Engineer: The target is a NUDIX domain-containing protein from Nocardioides: MSADGIGAVACYLLIDQRGAILLQERDEGAPRYPNQWSMPGGQVEPGETPEQAAYRETTEETEVVLPQGALSLWHQERRTVPGVGEVDYHLFTSGVTLTDADITCHEGRQIVFVLPARLGELDLTESTRHFLGLLLASERYAALTGS

The starting minibinder is: MIFDLIREFFEREFGNERYRLRFERRSERELVVVVQDARTNVIKYAFFFVLEGGRLRAFATDEAILERALRFLRRNR

The two are predicted to dock like this:
Amino acid sequence: MSADGIGAVACYLLIDQRGAILLQERDEGAPRYPNQWSMPGGQVEPGETPEQAAYRETTEETEVVLPQGALSLWHQERRTVPGVGEVDYHLFTSGVTLTDADITCHEGRQIVFVLPARLGELDLTESTRHFLGLLLASERYAALTGS
Amino acid sequence: MIFDLIREFFEREFGNERYRLRFERRSERELVVVVQDARTNVIKYAFFFVLEGGRLRAFATDEAILERALRFLRRNR
């Protein structure tokens, strides 16, 4: 993994037994992309690996405590974000048996499972649209959903 | 027959030497279309089509191409 002095972000992509993906609707007061939908996650903090950040963000943002080993790195990609610069995305996946009722939202307007058939109805950030498209096309997603 | 029309659209748009076009039927109701650069195999575009209660739902990495695909389907059904 390259650490070029750019910001590292870890995202957790929880996928339920229907194949729905846990996503976050940003609220009106969000400093970036208000009212848009994004992958849940956050910045990797000093002294933390991206994997550690993904587990920490999961618990902080939803109160869900994933068992050790549940998250697996699926994809890493550096992207240029206008106004921010280079961001090094680390995307982790986990198959889960959770439902919306198991999610306590501590970040944004809501954090809920969204079926792929409904993604076109959401105002997704560009990065989220990009990565969800790659996810749906991936062997990782197919394996997690029994496809 | 809607998935046949989808295949026809993507073959016309990307059925050339510049792209690797792949169709993955994930179920009776789901079709994934992947467009890769033929030289590098980097995924350039991905499309997810699903029939739900007789309606076609779609998601894509590129909305402009998806809109053209949906327009093609409406005009050729």

Where do they meet?

Analyst: The binder's sheet lies against a largely helical target patch, with hydrophobic Leu119, Leu132, Leu134 and Leu136 near charged Arg118, Glu121 and Arg129. All structures and binding effects here are computed, not measured.

Engineer: Binder Arg57 touches target Ala117 and pairs with Glu121, close to like-charged Arg118. Is Arg57→Met worse at binding than the starting sequence?

Analyst: Yes, far worse in the prediction, with no reliable pose. Methionine removes both a salt bridge and a possible repulsion, so charge offers no clear explanation.

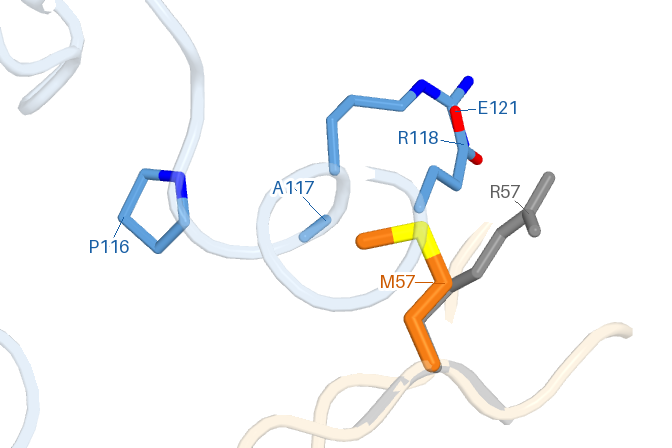
Arg57→Met near target Ala117, Arg118 and Glu121, with the old side chain gray, the new orange and the target blue. Dashes in these pictures mark polar contacts in a single prediction; the discussion ignores those that don't recur across predictions.

Engineer: Binder Arg7 and Glu11, in the first helix, make no lasting target contact. If I introduce Arg7→Ile + Glu11→Arg, does binding go down?

Analyst: No, predicted binding holds steady. Neither replacement reaches the target, although binder Arg26 gains a hydrogen bond to target Ala137's backbone. The edits are not kept.

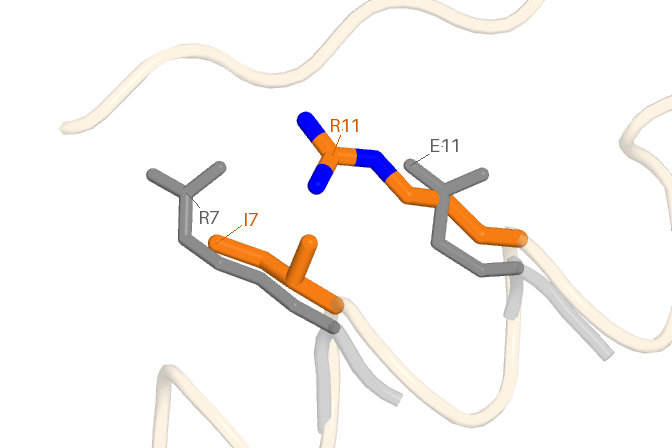
Arg7→Ile + Glu11→Arg, with no target residue nearby.

Engineer: Binder Arg26, on the first strand, hydrogen-bonds to target Leu136's backbone. Will Arg26→His engage the target more strongly?

Analyst: No, less strongly, as modelled. Histidine only grazes target Ser147 and is probably too short to reach that backbone.

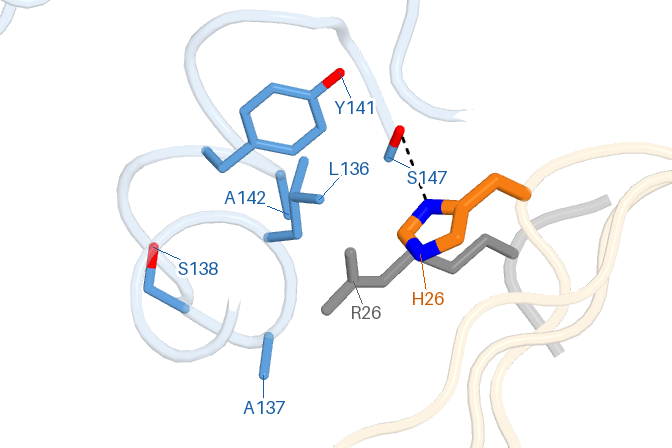
Arg26→His near target Leu136, Ala137 and Ser147.

Engineer: Binder Phe59 nestles among target Leu119, Leu124, Arg129, Leu132 and Leu136. Does Arg26→Phe + Phe59→Val, which also changes the backbone-binding arginine, hold on as well?

Analyst: No, it is predicted to hold far less well, without a dependable pose. Phenylalanine cannot donate arginine's hydrogen bond, and valine may underfill the leucine pocket. Either could be responsible.

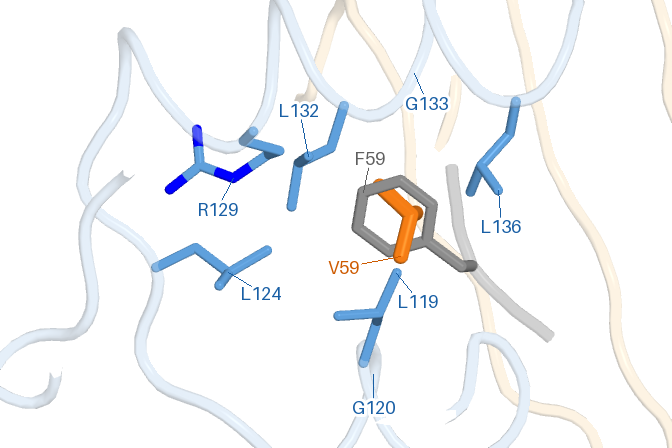
Phe59→Val among target Leu119, Leu124, Leu132 and Leu136.

Engineer: Binder Glu52 forms a salt bridge with target Arg118. What does Arg26→Gln + Glu52→Asp do to binding strength?

Analyst: Predicted strength decreases. Aspartate keeps the bridge while glutamine loses steady contact, making position 26 the likelier cause.

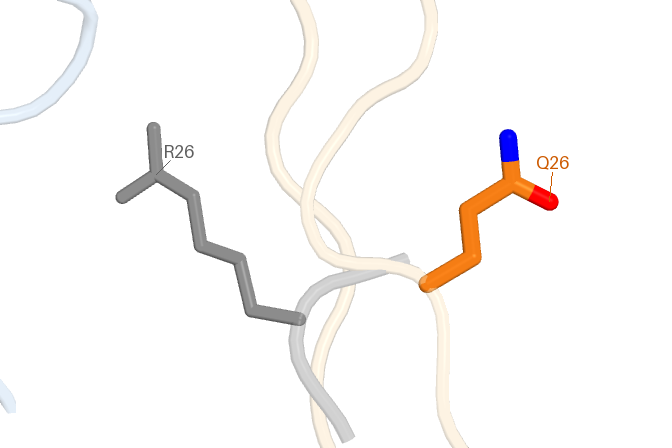
Arg26→Gln, with no target residue nearby.

Engineer: Binder Glu30, on the second strand, has no stable target contact. Is Glu30→Gln worse at binding than the parent sequence?

Analyst: No, it's predicted to be better, and becomes the parent sequence. Glutamine removes a negative charge but stays off the target too, so contacts leave the gain unexplained.

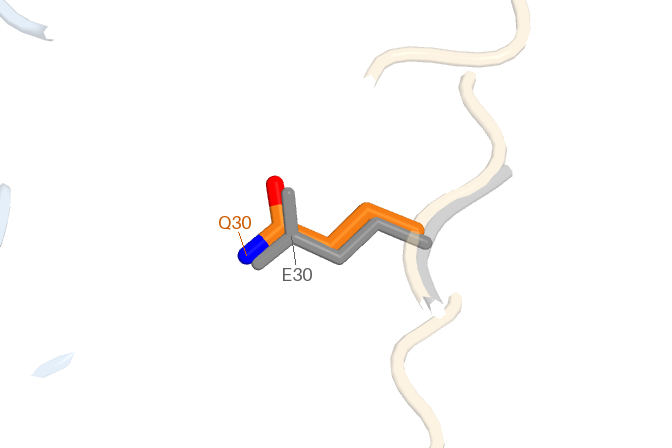
Glu30→Gln, with no target residue in range.

Engineer: Binder Ala58 just brushes target Gly120. With Ala58→Leu, does binding go down?

Analyst: Yes, computed binding drops sharply, and the pose becomes uncertain. The larger side chain may disturb the strand carrying binder Phe59.

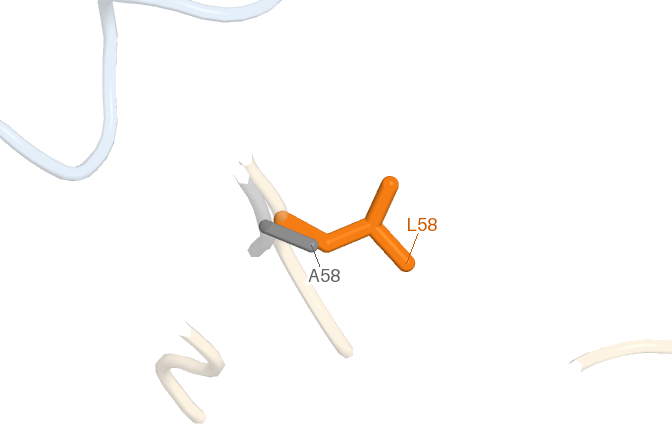
Ala58→Leu, with no target residue close by.

Engineer: Binder Phe48 rests on target Pro116 and Leu136, Glu52 pairs with target Arg118, and Glu63 with target Arg129. Will Phe48→Arg + Glu52→Asn + Glu63→Arg engage more strongly?

Analyst: No, far less strongly by prediction, with no settled pose. Charge enters a hydrophobic contact and both target arginines lose acidic partners, but these effects can't be separated.

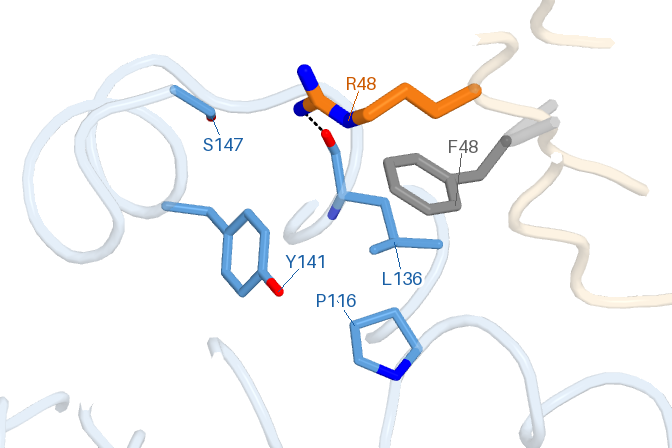
Phe48→Arg near target Pro116 and Leu136.

Engineer: Binder Ile43, in a loop, leans on target Leu134. Does Ile43→Phe + Phe48→Tyr, also altering the ring against target Pro116, hold on as well?

Analyst: No, the modelled hold is much weaker. Tyrosine still touches target Pro116 and Leu136, and phenylalanine touches Leu134 plus His130, so lost contacts don't explain it.

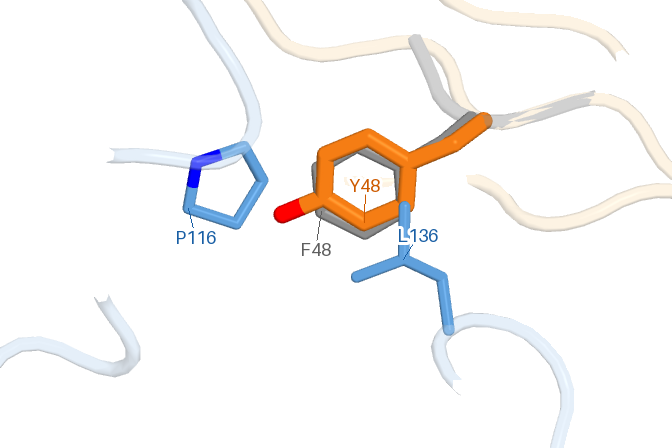
Phe48→Tyr against target Pro116 and Leu136.

Engineer: Identify the impact of Ile43→Phe alone, at that target Leu134 contact.

Analyst: Predicted binding decreases, though less than with the pair. The ring again adds target His130, yet may fit less well than isoleucine. The comparison suggests Tyr48 adds its own penalty, perhaps by placing a hydroxyl against nonpolar surface.

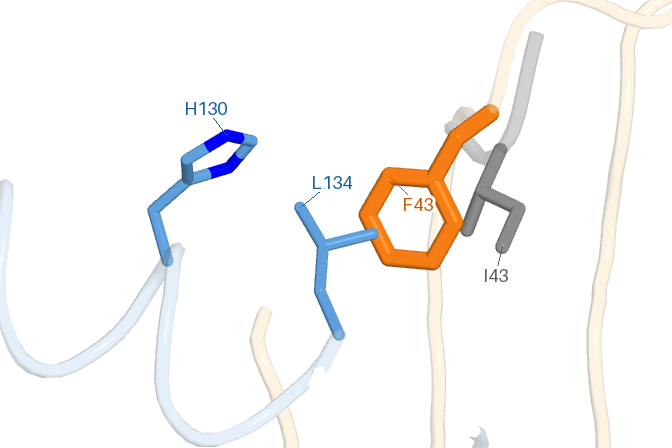
Ile43→Phe beside target His130 and Leu134.

Engineer: Binder Thr61 sits against target Gly133, near Phe59's pocket. Is Phe59→Tyr + Thr61→Trp worse than the parent sequence?

Analyst: Yes, far worse computationally, with no credible pose. The pocket may reject a hydroxyl, or tryptophan may crowd the helix surface at glycine.

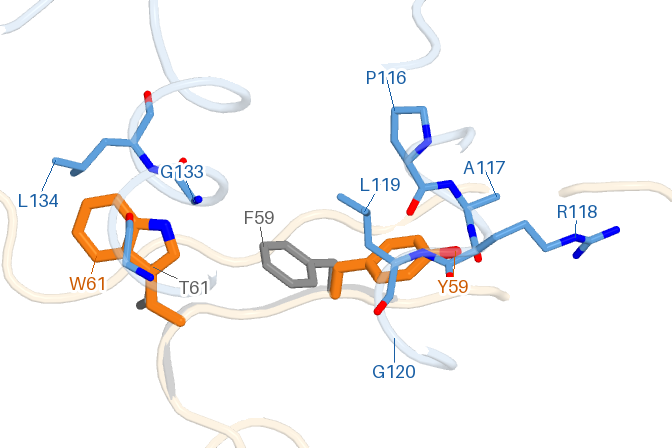
Phe59→Tyr + Thr61→Trp near target Leu119, Gly133 and Leu134.

Engineer: If I introduce Phe59→Thr + Thr61→Gln at those same contacts, does binding go down?

Analyst: Yes, it is expected to drop steeply, again without a reliable pose. Small, polar threonine seems a poor match for the leucines, though glutamine may contribute.

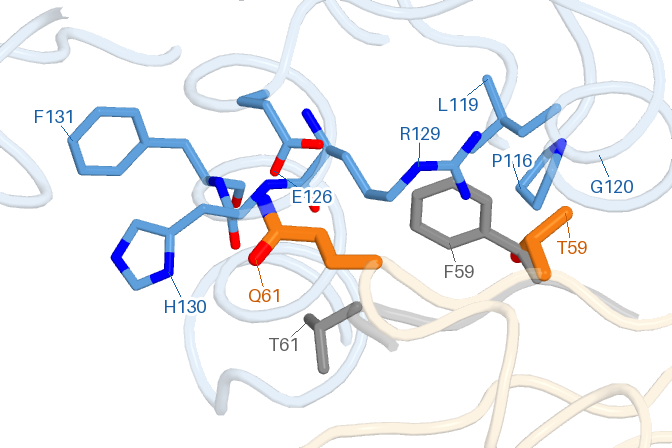
Phe59→Thr + Thr61→Gln near target Leu119, Arg129 and His130.

Engineer: Binder Arg26 now bonds to the backbone of target Leu136 and Ala137, Glu52 pairs with target Arg118, and Ala60's backbone bonds to target Arg129. Will Arg26→Glu + Glu52→Asp + Ala60→Asp engage more strongly?

Analyst: No, much less strongly in the model, and no pose is convincing. Glutamate cannot donate hydrogen bonds to backbone carbonyls, which is one plausible cause.

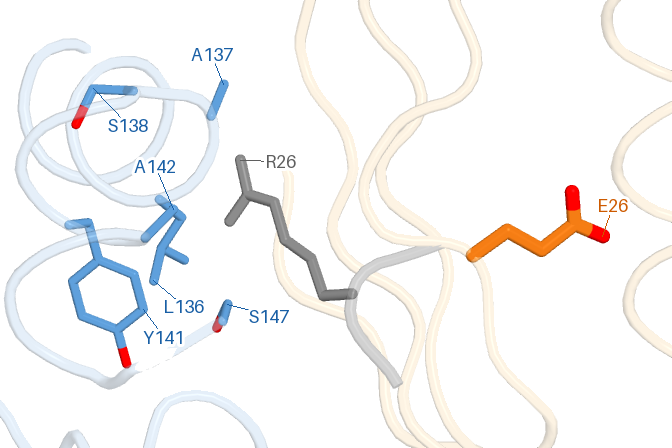
Arg26→Glu near target Leu136, Ala137 and Ser138.

Engineer: Binder Val50 and Arg57 both touch target Ala117, with Arg57 between target Arg118 and Glu121. Does Val50→Leu + Arg57→Val hold on as well?

Analyst: Yes, and even better as predicted, so both enter the parent sequence. Valine keeps the Ala117 contact, while leucine only skims it. Binder Ala60 loses its hydrogen bond, but Arg26 adds one to target Ser138's backbone and packs against Ala137 and Ala142. The Glu121 bridge appears dispensable here. Strand-friendly valine may suit this position better than methionine, though neither edit is isolated.

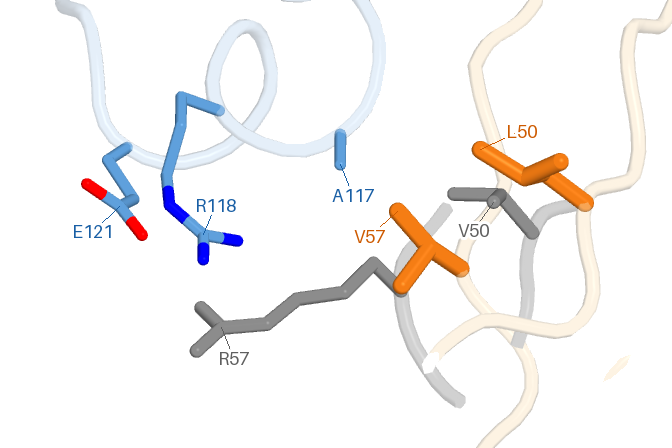
Val50→Leu + Arg57→Val near target Ala117, Arg118 and Glu121.

Engineer: Binder Arg26 thus bonds to the backbone of target Leu136, Ala137 and Ser138. What is the impact of Arg26→Lys?

Analyst: Computed binding strength decreases. Lysine loses those bonds and only grazes target Glu139, Ala142 and Ser147. Charge alone seems insufficient without arginine's broad, hydrogen-donating guanidinium group.

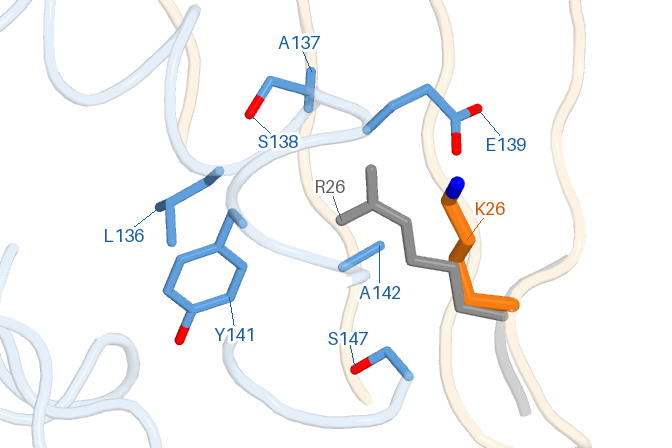
Arg26→Lys near target Leu136, Ser138, Glu139 and Ala142.

Engineer: Binder Val32 touches target Ala137, Phe59 fills its pocket, and Thr61 now meets target His130, Gly133 and Leu134. Is Val32→Trp + Phe59→Asp + Thr61→Asn worse?

Analyst: Yes, predicted to be far worse, with no trustworthy pose. Burying aspartate among leucines is probably costly, and tryptophan may be too bulky.

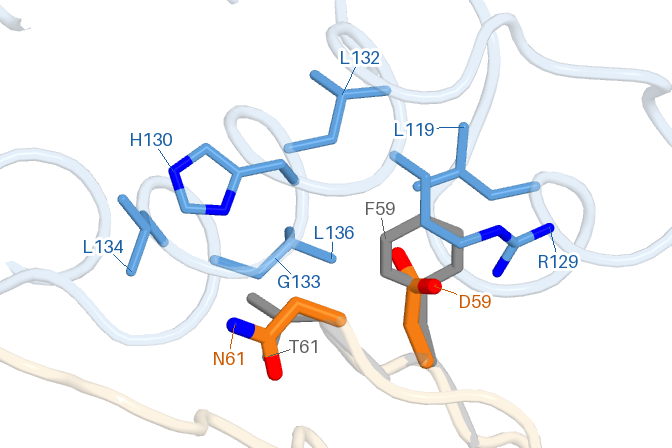
Phe59→Asp + Thr61→Asn near target Leu119, Leu132 and Gly133.

Engineer: Binder Ile43, Phe48 and Glu63 meet target Leu134, Leu136 and Arg129, respectively. With Ile43→Val + Phe48→Ile + Glu63→Leu, does binding go down?

Analyst: Yes, modelled binding falls sharply, leaving the pose uncertain. Shrinking hydrophobic contacts while removing a salt bridge probably leaves too little grip.

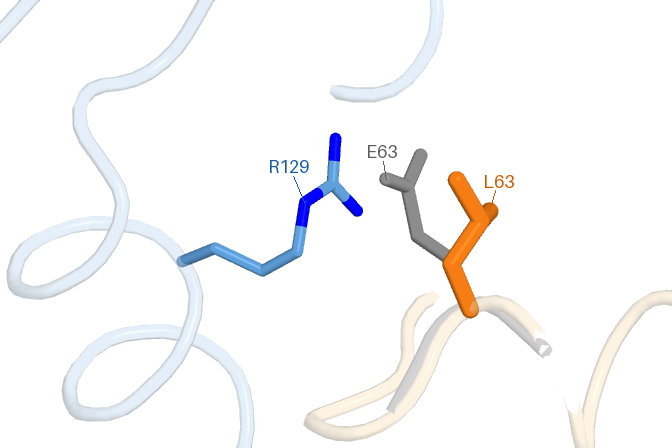
Glu63→Leu beside target Arg129.

Engineer: Will Arg26→Tyr + Phe59→Ile + Glu63→Tyr, changing the backbone bonds, pocket contact and salt bridge, engage more strongly?

Analyst: No, far less strongly, the prediction says. Tyr26 makes no steady contact, Ile59 retains only target Leu119, Leu132 and Leu136, and Tyr63 touches target Arg129 without a bridge. Binder Ile43 also leaves target Leu134. New contacts, from binder Arg25 to target Leu136 and binder Glu52 to target Ala117, apparently don't compensate.

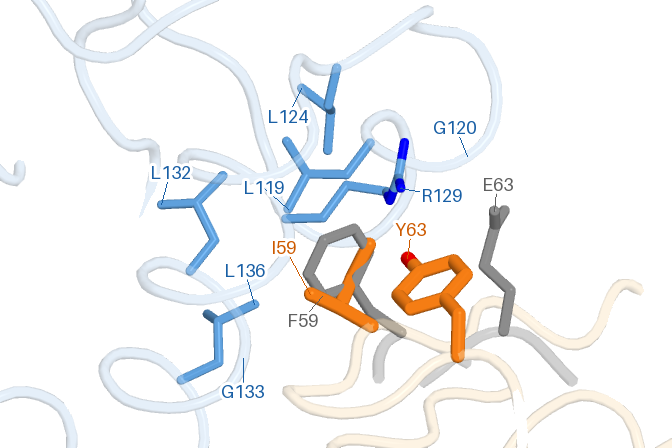
Phe59→Ile + Glu63→Tyr near target Leu119, Arg129 and Leu132.

Engineer: Binder Ile6 and Phe10 lack steady target contacts, while Val32 touches target Ala137. Does Ile6→Val + Phe10→Leu + Val32→Ala hold on as well?

Analyst: Yes, and predicted binding improves, so all three are kept. Val6 and Leu10 stay off the target, Ala32 still touches Ala137, and binder Ala46 now meets target Leu134. Smaller side chains may let the sheet settle differently, but no single edit can be credited.

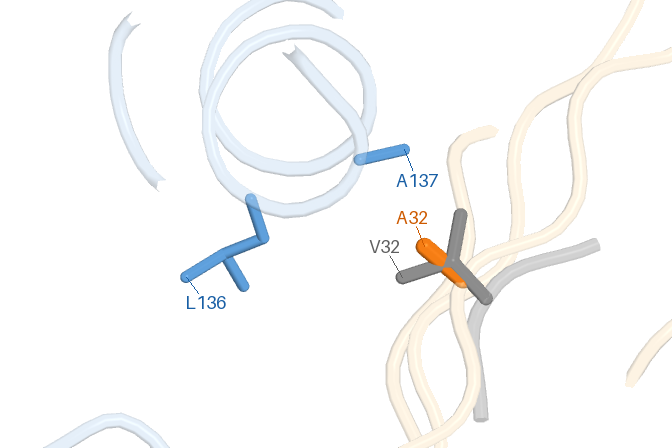
Val32→Ala beside target Leu136 and Ala137.

Engineer: Which design is best overall?

Analyst: That one, carrying Ile6→Val + Phe10→Leu + Glu30→Gln + Val32→Ala + Val50→Leu + Arg57→Val. It has a confidently modelled interface and far better predicted binding than the start: MIFDLVREFLEREFGNERYRLRFERRSERQLAVVVQDARTNVIKYAFFFLLEGGRLVAFATDEAILERALRFLRRNR

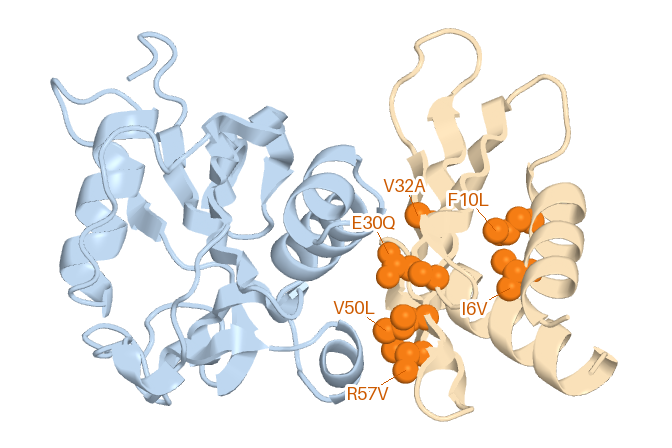
The final complex, with the target pale blue, the binder pale orange and changed side chains as orange spheres.

Engineer: What does this target want from a binder?

Analyst: The predictions favor arginine at binder position 26, bonding to the target backbone from Leu136 to Ser138. They favor Phe59 in the leucine pocket, Phe48 against target Pro116 and Leu136, and Glu63 opposite target Arg129, although these three are only changed alongside other edits.

Around them, modest side chains fare best: binder Ile43 and Ala46 on target Leu134, Thr61 over target Gly133, Ala32 on target Ala137, and Val57, together with Leu50, near target Ala117. The predictions argue against replacing Arg26, even with lysine, against added bulk at 43 or 58 and methionine at 57, and, less certainly, against smaller or more polar residues at 48 and 59.